# Fitting a minibinder to the helices of a pomegranate protein

An arginine stands out on one helical face of the pectinesterase inhibitor domain-containing protein from pomegranate (Punica granatum), a positive charge beside a patch of aspartates and glutamates. Our 67-residue minibinder lays its first helix across this face, with its second helix touching the edge.

Target sequence: MNPLVFLLLALVTLPALAQADDIDFLCSKTPFPAVYASTLRADPKSKGATTLKLGLIVVAKVESIVKVALKKVKSSQHSAMDPNLKSALTNCASRYHAILIGDVVASRESLTKGDYKFAEEYMTDASIELGLCEEGFPPRQSSPVKRENNSMKQLAEVAAAISRTLL

Starting binder: MIEKILDRLSDILVDLERLMRQLKRGASAAEEAGNEEAAERFREYYRQASELYDRVKAIYSEVQALQ

Folding the sequences together gives this model.
């Protein structure tokens, strides 16, 4: 095969490899590569998406899980008998609400406007809120939202890392 | 009624914590920019927000005890 033909074939395929590697490349820039990869590859909107679109997809996933977690916390809050558990659930409901109406809304708006540093900060704040929610549970009681909190915290940090790559 | 009051107090406490974080960041940013006047203003606002937080937390505890 002529070396020039091989070189031209390689050049034609490089954009496709670079596009496939954009998800893999960004994956290496996040603190949770497995969470990043599984979330984005499961979403058909991520195919061929820009870095900005990938960030918006992760923010939307945080929003979706927070809505489910908020309903679960409100239900558990209503039925809880232990005052300390009830107080911890009340605290988490307040933090989930703040994430939904504050951090998610502001992060999406910031990404859309190109304010990537603010988008990073809002998702970092969401991660902090989720940690504070989890820390409020009594030491010997299983948090009924531990799995949701861990998943959302990881996704929020992924969204923050994606936003930082856009700076 | 008591649960609704506790929900509102919890929302206020969370909002005050978020404000305090923002004020602390503001103070640090002002220091880095060499603006000590702004930094001191942010620290004063932080102290006032912290005082409000403690007062609301005390109210929360008293209302909780009525249950």
């Amino acid at each position: 095969m002529n070396p020039l033909v091989f070189l031209l074939l390689a050049l034609v395929t490089l954009p496709a490899l670079a596009q496939a590697d954009d998800i893999d490349f960004l994956c290496s820039k996040t603190p949770f590569p497995a969470v990043y990869a599984s979330t984005l590859r499961a979403d058909p909107k991520s195919k061929g998406a820009t870095t900005l679109k990938l960030g918006l997809i992760v923010v939307a996933k945080v929003e979706s899980i927070v809505k489910v977690a908020l309903k679960k916390v409100k239900s558990s809050q209503h039925s809880a008998m232990d005052p300390n558990l009830k107080s911890a659930l009340t605290n988490c409901a307040s933090r989930y609400h703040a994430i939904l109406i504050g951090d998610v809304v502001a992060s999406r708006e910031s990404l859309t406007k190109g304010d990537y540093k603010f988008a990073e900060e809002y998702m970092t704040d969401a991660s902090i809120e989720l940690g504070l929610c989890e820390e409020g549970f009594p030491p010997r009681q299983s948090s009924p939202v531990k799995r949701e909190n861990n998943s959302m915290k990881q996704l929020a940090e992924v969204a923050a890392a994606i936003s930082r790559t856009l700076l | 009624m008591i649960e609704k009051i506790l929900d509102r107090l919890s929302d206020i406490l969370v909002d005050l914590e978020r404000l305090m974080r923002q004020l602390k960041r503001g103070a640090s940013a002002a220091e880095e920019a060499g603006n000590e006047e702004a930094a001191e203003r942010f620290r004063e606002y932080y102290r006032q927000a912290s005082e409000l937080y403690d007062r609301v937390k005390a109210i929360y505890s008293e209302v909780q005890a009525l249950q």

All structures and binding outcomes here are computed, not measured. Each candidate is compared with the current lead, initially the starting binder.

## The charged middle of the site

What happens with D7E + E17K + R25I? The candidate scores far below the start. The binder's D7, E17 and R25 originally form salt bridges with the target's K74, R95 and D125, respectively. The model cannot place the mutant reliably, though a lysine facing R95 plausibly turns attraction into repulsion.

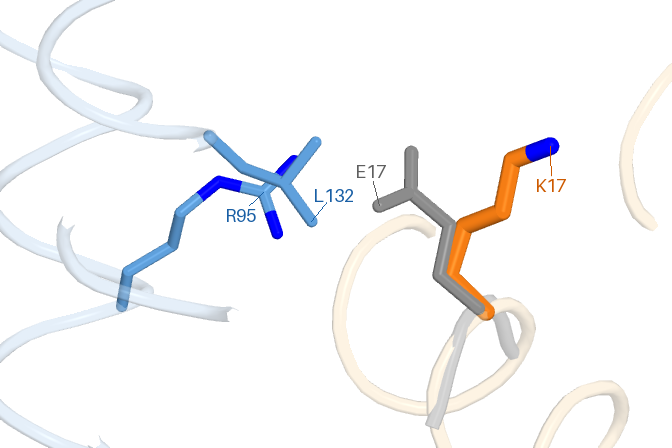
E17K overlaid on the lead's pose near R95 and L132, with the old side chain gray, the new one orange and target residues blue. Only one of the repeated predictions is pictured each time, with dashes for its possible hydrogen bonds; a bond that most other predictions lack is treated as absent in the text.

How about E17M + R18K + R21M? Predicted binding is sharply reduced, and the pose is uncertain. In the lead, binder R18 pairs with target D103 and E129, and binder R21 with D125 and E129. Methionine offers no charge, and lysine has fewer hydrogen-bond donors than arginine.

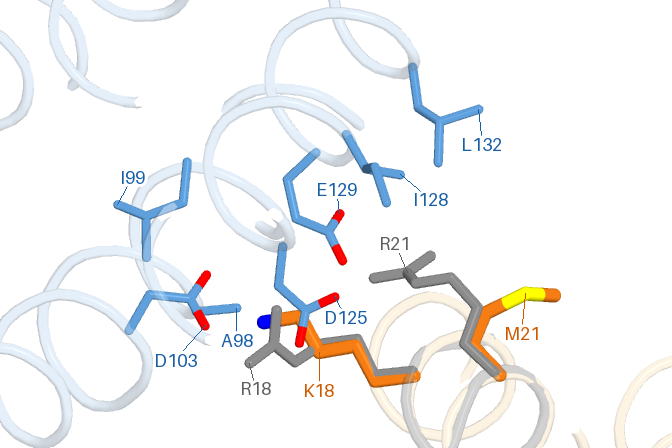
R21M and R18K overlaid on the lead's pose near target D103, D125 and E129.

And E17R + R18M + R21Q? This is another large predicted loss, with no dependable pose. Both arginines serving the acidic patch become neutral, while the new one would probably face the like-charged target R95.

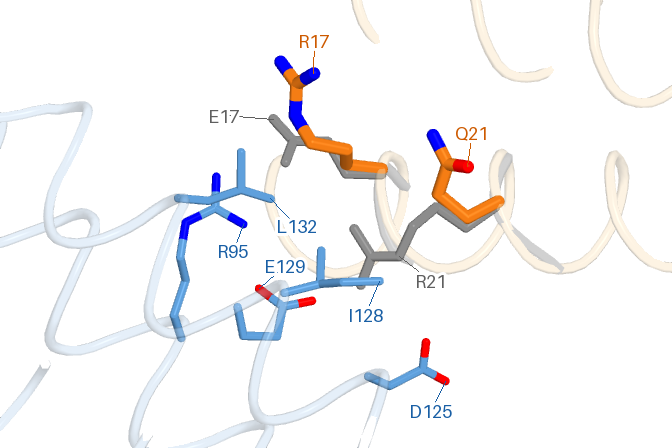
R21Q and E17R overlaid on the lead's pose near target R95, D125 and E129.

## Along the first helix

What does E3D + D7T + Q22F do? It is predicted to strengthen binding and becomes the current lead. Binder F22 packs against target Y122 and D125, where glutamine had no stable contact. D3 keeps the salt bridge to target K86, while T7 gives up K74 and Q77 and only grazes T90 and S94. Binder R21 also loses its close approach to R95. The aromatic packing may help, but no mutation is tested alone.

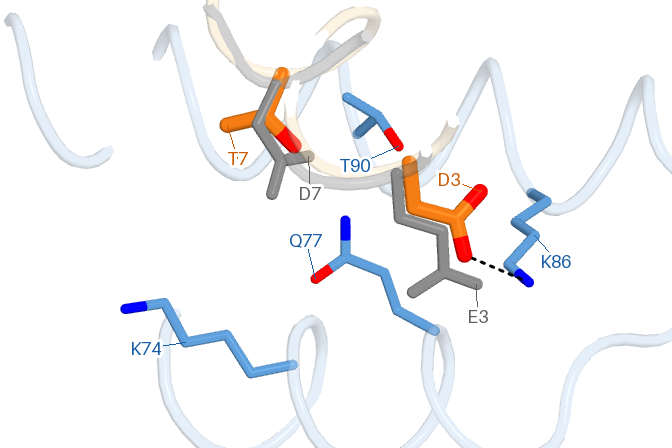
D7T and E3D with target K74, Q77, K86 and T90.

How does S10G + D11Y + R18K fare? It is far inferior by the score. Binder S10 and D11 hydrogen-bond to target S94; glycine merely brushes it, and tyrosine rests against S94 and H97. K18 bridges to D103 and D125 but loses the E129 salt bridge and A98 packing. The binder's links from D3 to K86 and from Y60 to S87 also disappear.

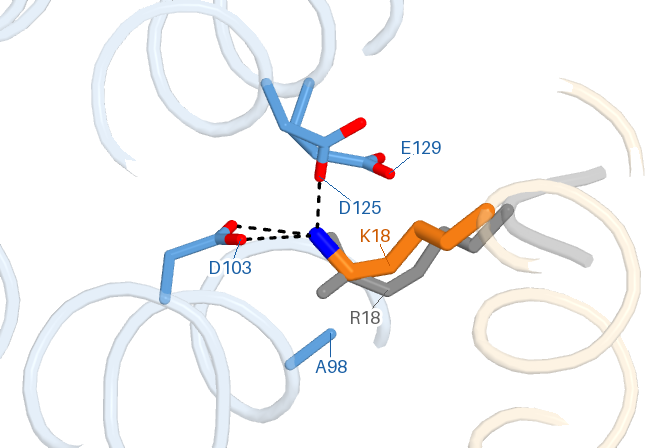
R18K with target A98, D103, D125 and E129.

What about E17Q + R18K + F22R? Predicted binding falls steeply, and no trustworthy pose emerges. Glutamine cannot form a salt bridge with target R95, and the ring against Y122 is gone. Even the charge-preserving R18K may cost something, since arginine's broad tip can span neighboring acids.

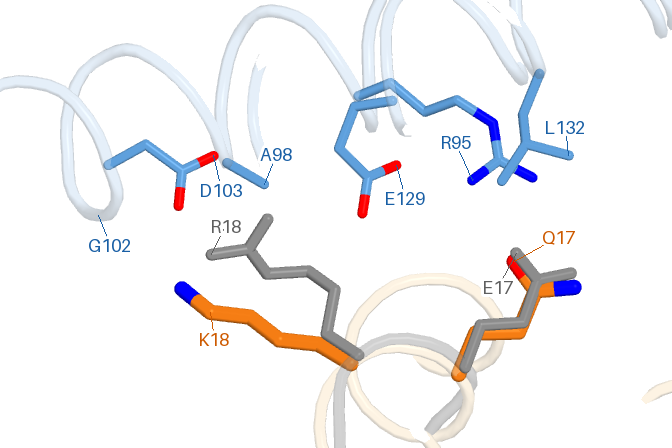
R18K and E17Q overlaid on the lead's pose near target R95, D103 and E129.

Where does L6F + R21S + R25T land? Far below the current lead, with its placement unresolved. Binder L6 only skims target T90, but R21 and R25 both pair with D125, and R21 also lies against I128. Serine and threonine lack their charge and reach.

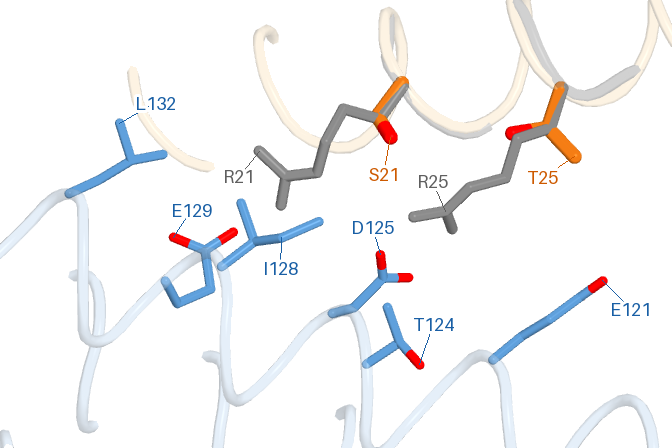
R21S and R25T overlaid on the lead's pose near target D125, I128 and E129.

## Contacts from both helices

What follows from L6D + F22M + Q64H? A large predicted loss. Binder D6 remains marginal at target T90, and H64 settles against S87. M22 loses the packing on Y122 and D125, suggesting that a flexible chain substitutes poorly for a ring. Binder D3 and Y60 lose their polar contacts too.

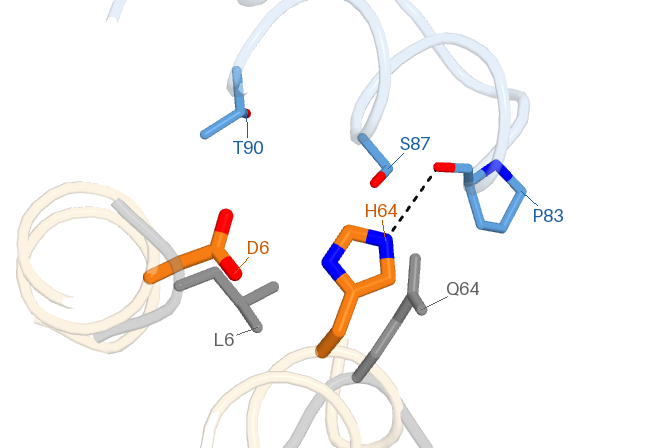
Q64H and L6D with target P83, S87 and T90.

How does R8S + L23N + Q64F compare? It scores above the current lead and replaces it. Binder F64 packs on target P83, which glutamine only grazed, and proline's ring is a natural partner for an aromatic side chain. Positions 8 and 23 make no lasting target contact before or after. Binder R18 also gains a salt bridge to D125 as R25 loses its own, so the credit cannot go to F64 alone.

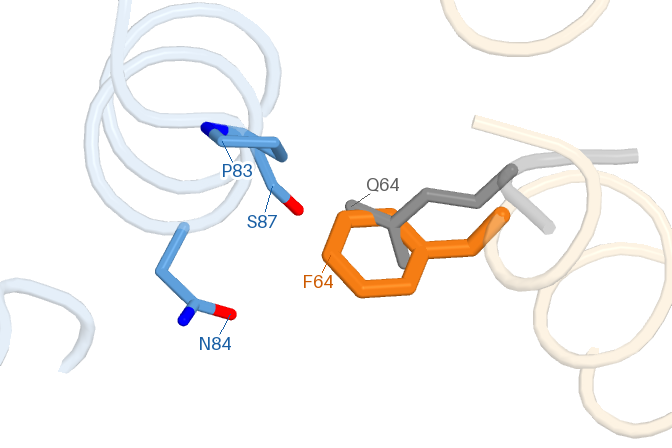
Q64F with target P83, N84 and S87.

## Around the serine and arginine

What is the effect of D11Y + E17M + F22R? It is predicted to weaken binding greatly, leaving the pose in doubt. The mutations replace the binder's partners for target S94, R95 and Y122 all at once.

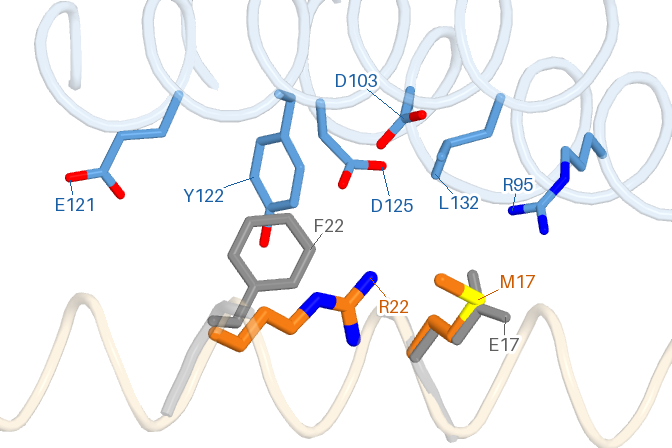
E17M and F22R overlaid on the lead's pose near target R95, Y122 and D125.

And V14A + F22R + Q67E? This candidate scores far lower and cannot be positioned with confidence. Binder V14 packs on target S94 and R95, where alanine would probably leave a gap. F22 again loses its ring, while Q67 had no regular contact to lose.

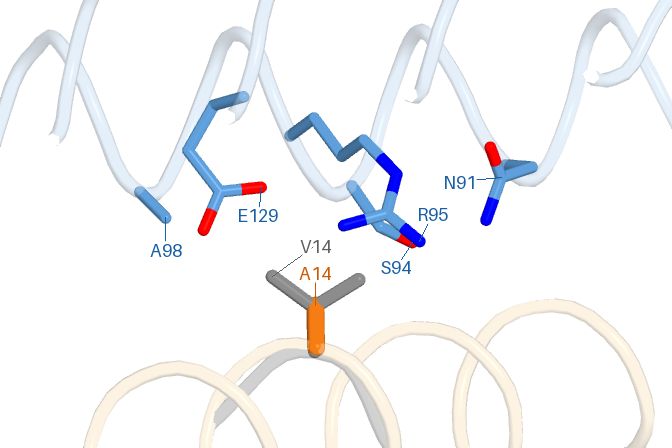
V14A overlaid on the lead's pose near target S94, R95 and A98.

What comes of T7S + L52T + S61D? Predicted binding is improved, and these mutations join the current lead. Binder S7 brushes target T90 and S94 as threonine did, and positions 52 and 61 have no persistent target contact either way. The contacts do not explain the gain.

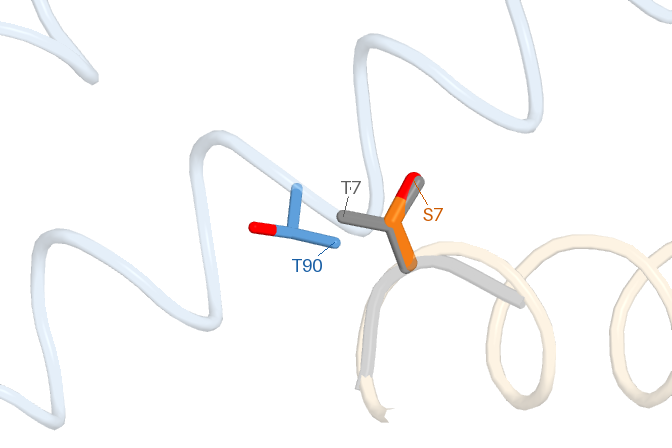
T7S beside target T90.

How does S10V + D11E + R25L perform? Predicted binding is greatly reduced. Binder V10 packs on target S87, T90 and N91, but the hydrogen bonds from positions 10 and 11 to S94 vanish. L25 loses what little contact arginine had. Binder R18 also lets go of D103 and F22 of Y122, while E17 nears the like-charged E129, suggesting a shifted helix.

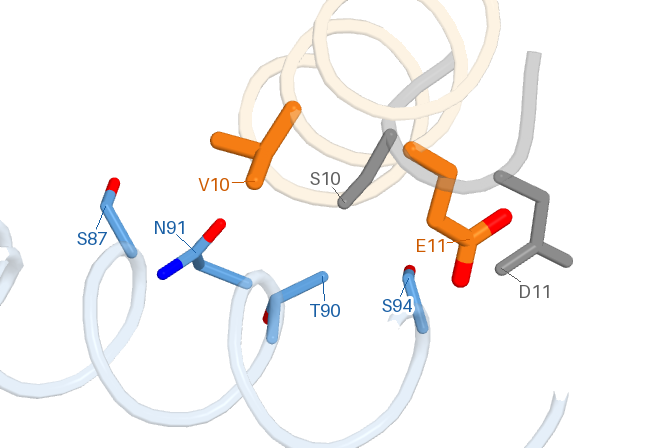
S10V and D11E with target S87, T90, N91 and S94.

## The acidic patch and the proline edge

What about R18G + R21Q + Y60E? The predicted loss is large, and the pose is unreliable. The binder gives up its salt bridges to target D103, D125 and E129, along with the tyrosine that hydrogen-bonds to S87. Glycine may also destabilize the helix.

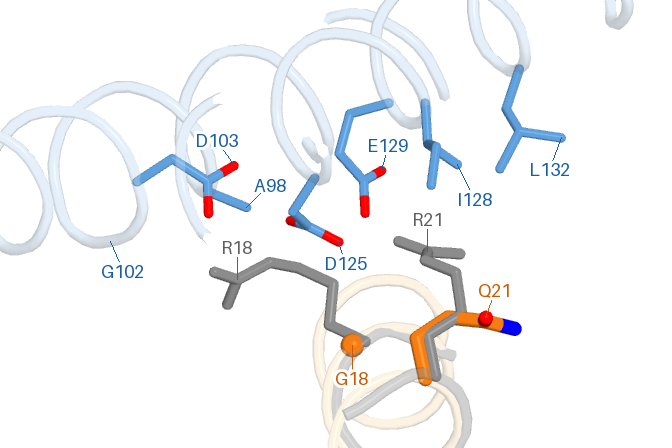
R18G and R21Q overlaid on the lead's pose near target D103, D125 and E129.

How does D11L + Y60T + F64L do? It is inferior by the score. Binder L11 keeps a backbone hydrogen bond to target S94 and packs on H97, but its side chain cannot hydrogen-bond. T60 and L64 appear too short, losing the bond to S87 and the current lead's packing on P83, N84 and S87. Binder R18 loses its E129 salt bridge as well.

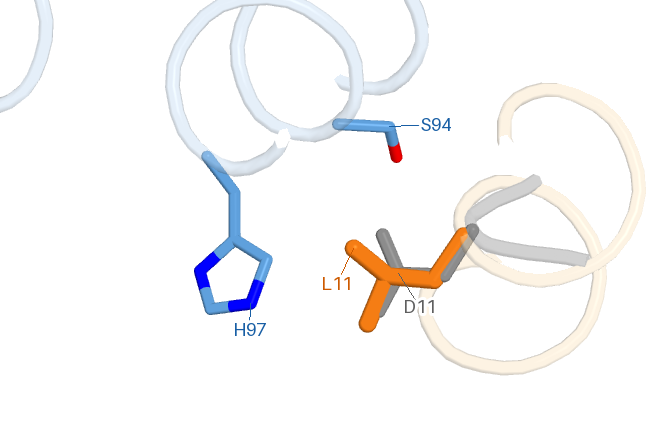
D11L with target S94 and H97.

What does L6R + S10Q + F64R bring? A steep drop in predicted binding, without a convincing pose. Glutamine may be too long for binder S10's bond to target S94. The ring against P83 is gone, and the added arginines could repel target K86.

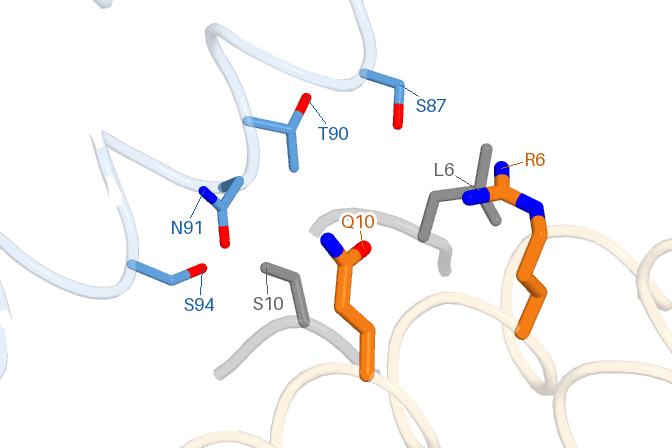
S10Q and L6R overlaid on the lead's pose near target S87, T90 and S94.

Where does D3Y + L6S + Y60H fall? It scores below the current lead. Binder Y3 packs on target K86 in place of a salt bridge, S6 loses a faint touch on T90, and H60 drops the hydrogen bond to S87. F64 also slips off N84.

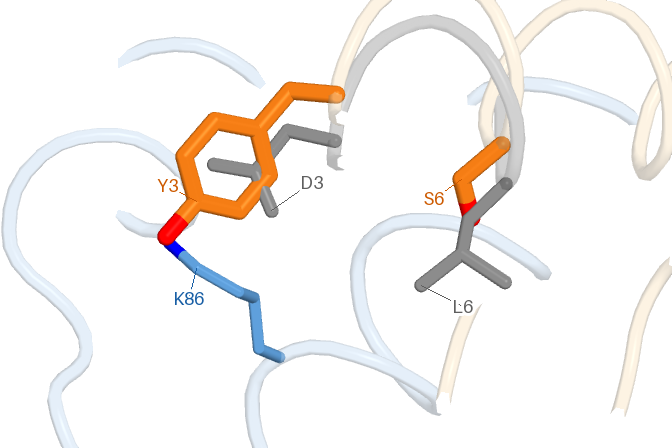
D3Y and L6S with target K86.

## What this target wants

The best design scores far above the start and has a confidently predicted interface. It carries E3D + D7S + R8S + Q22F + L23N + L52T + S61D + Q64F.

Final binder: MIDKILSSLSDILVDLERLMRFNKRGASAAEEAGNEEAAERFREYYRQASETYDRVKAIYDEVFALQ

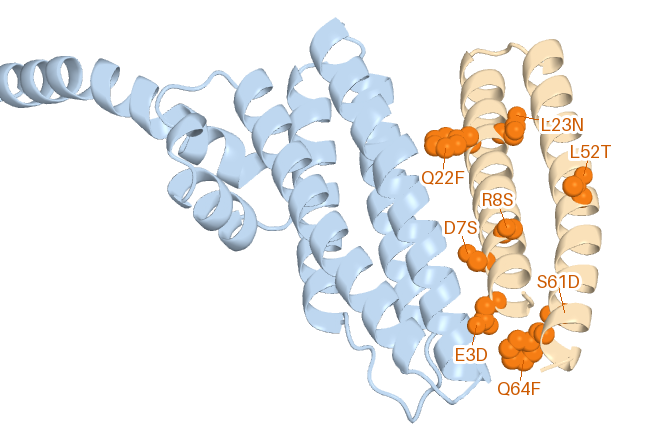
The final complex, with the target pale blue, the binder pale orange and side chains that differ from the start as orange spheres.

Because mutations came in groups, individual preferences are inferences. The predictions favor complementary charges: binder R18 and R21 against target D103, D125 and E129, an acid at 17 for R95, and an acid at 3 for K86. Around target S94, they favor the small hydrogen-bonding S10 and D11, with V14 packed alongside. At the edges they favor aromatic rings: F22 on target Y122, F64 on P83, and Y60 bonding to S87.

The changes to avoid, by these predictions, are neutralizing or reversing those charges, trading R18 for lysine, giving up the hydrogen bonds to S94 for extra packing, and replacing the rings with shorter or more flexible side chains.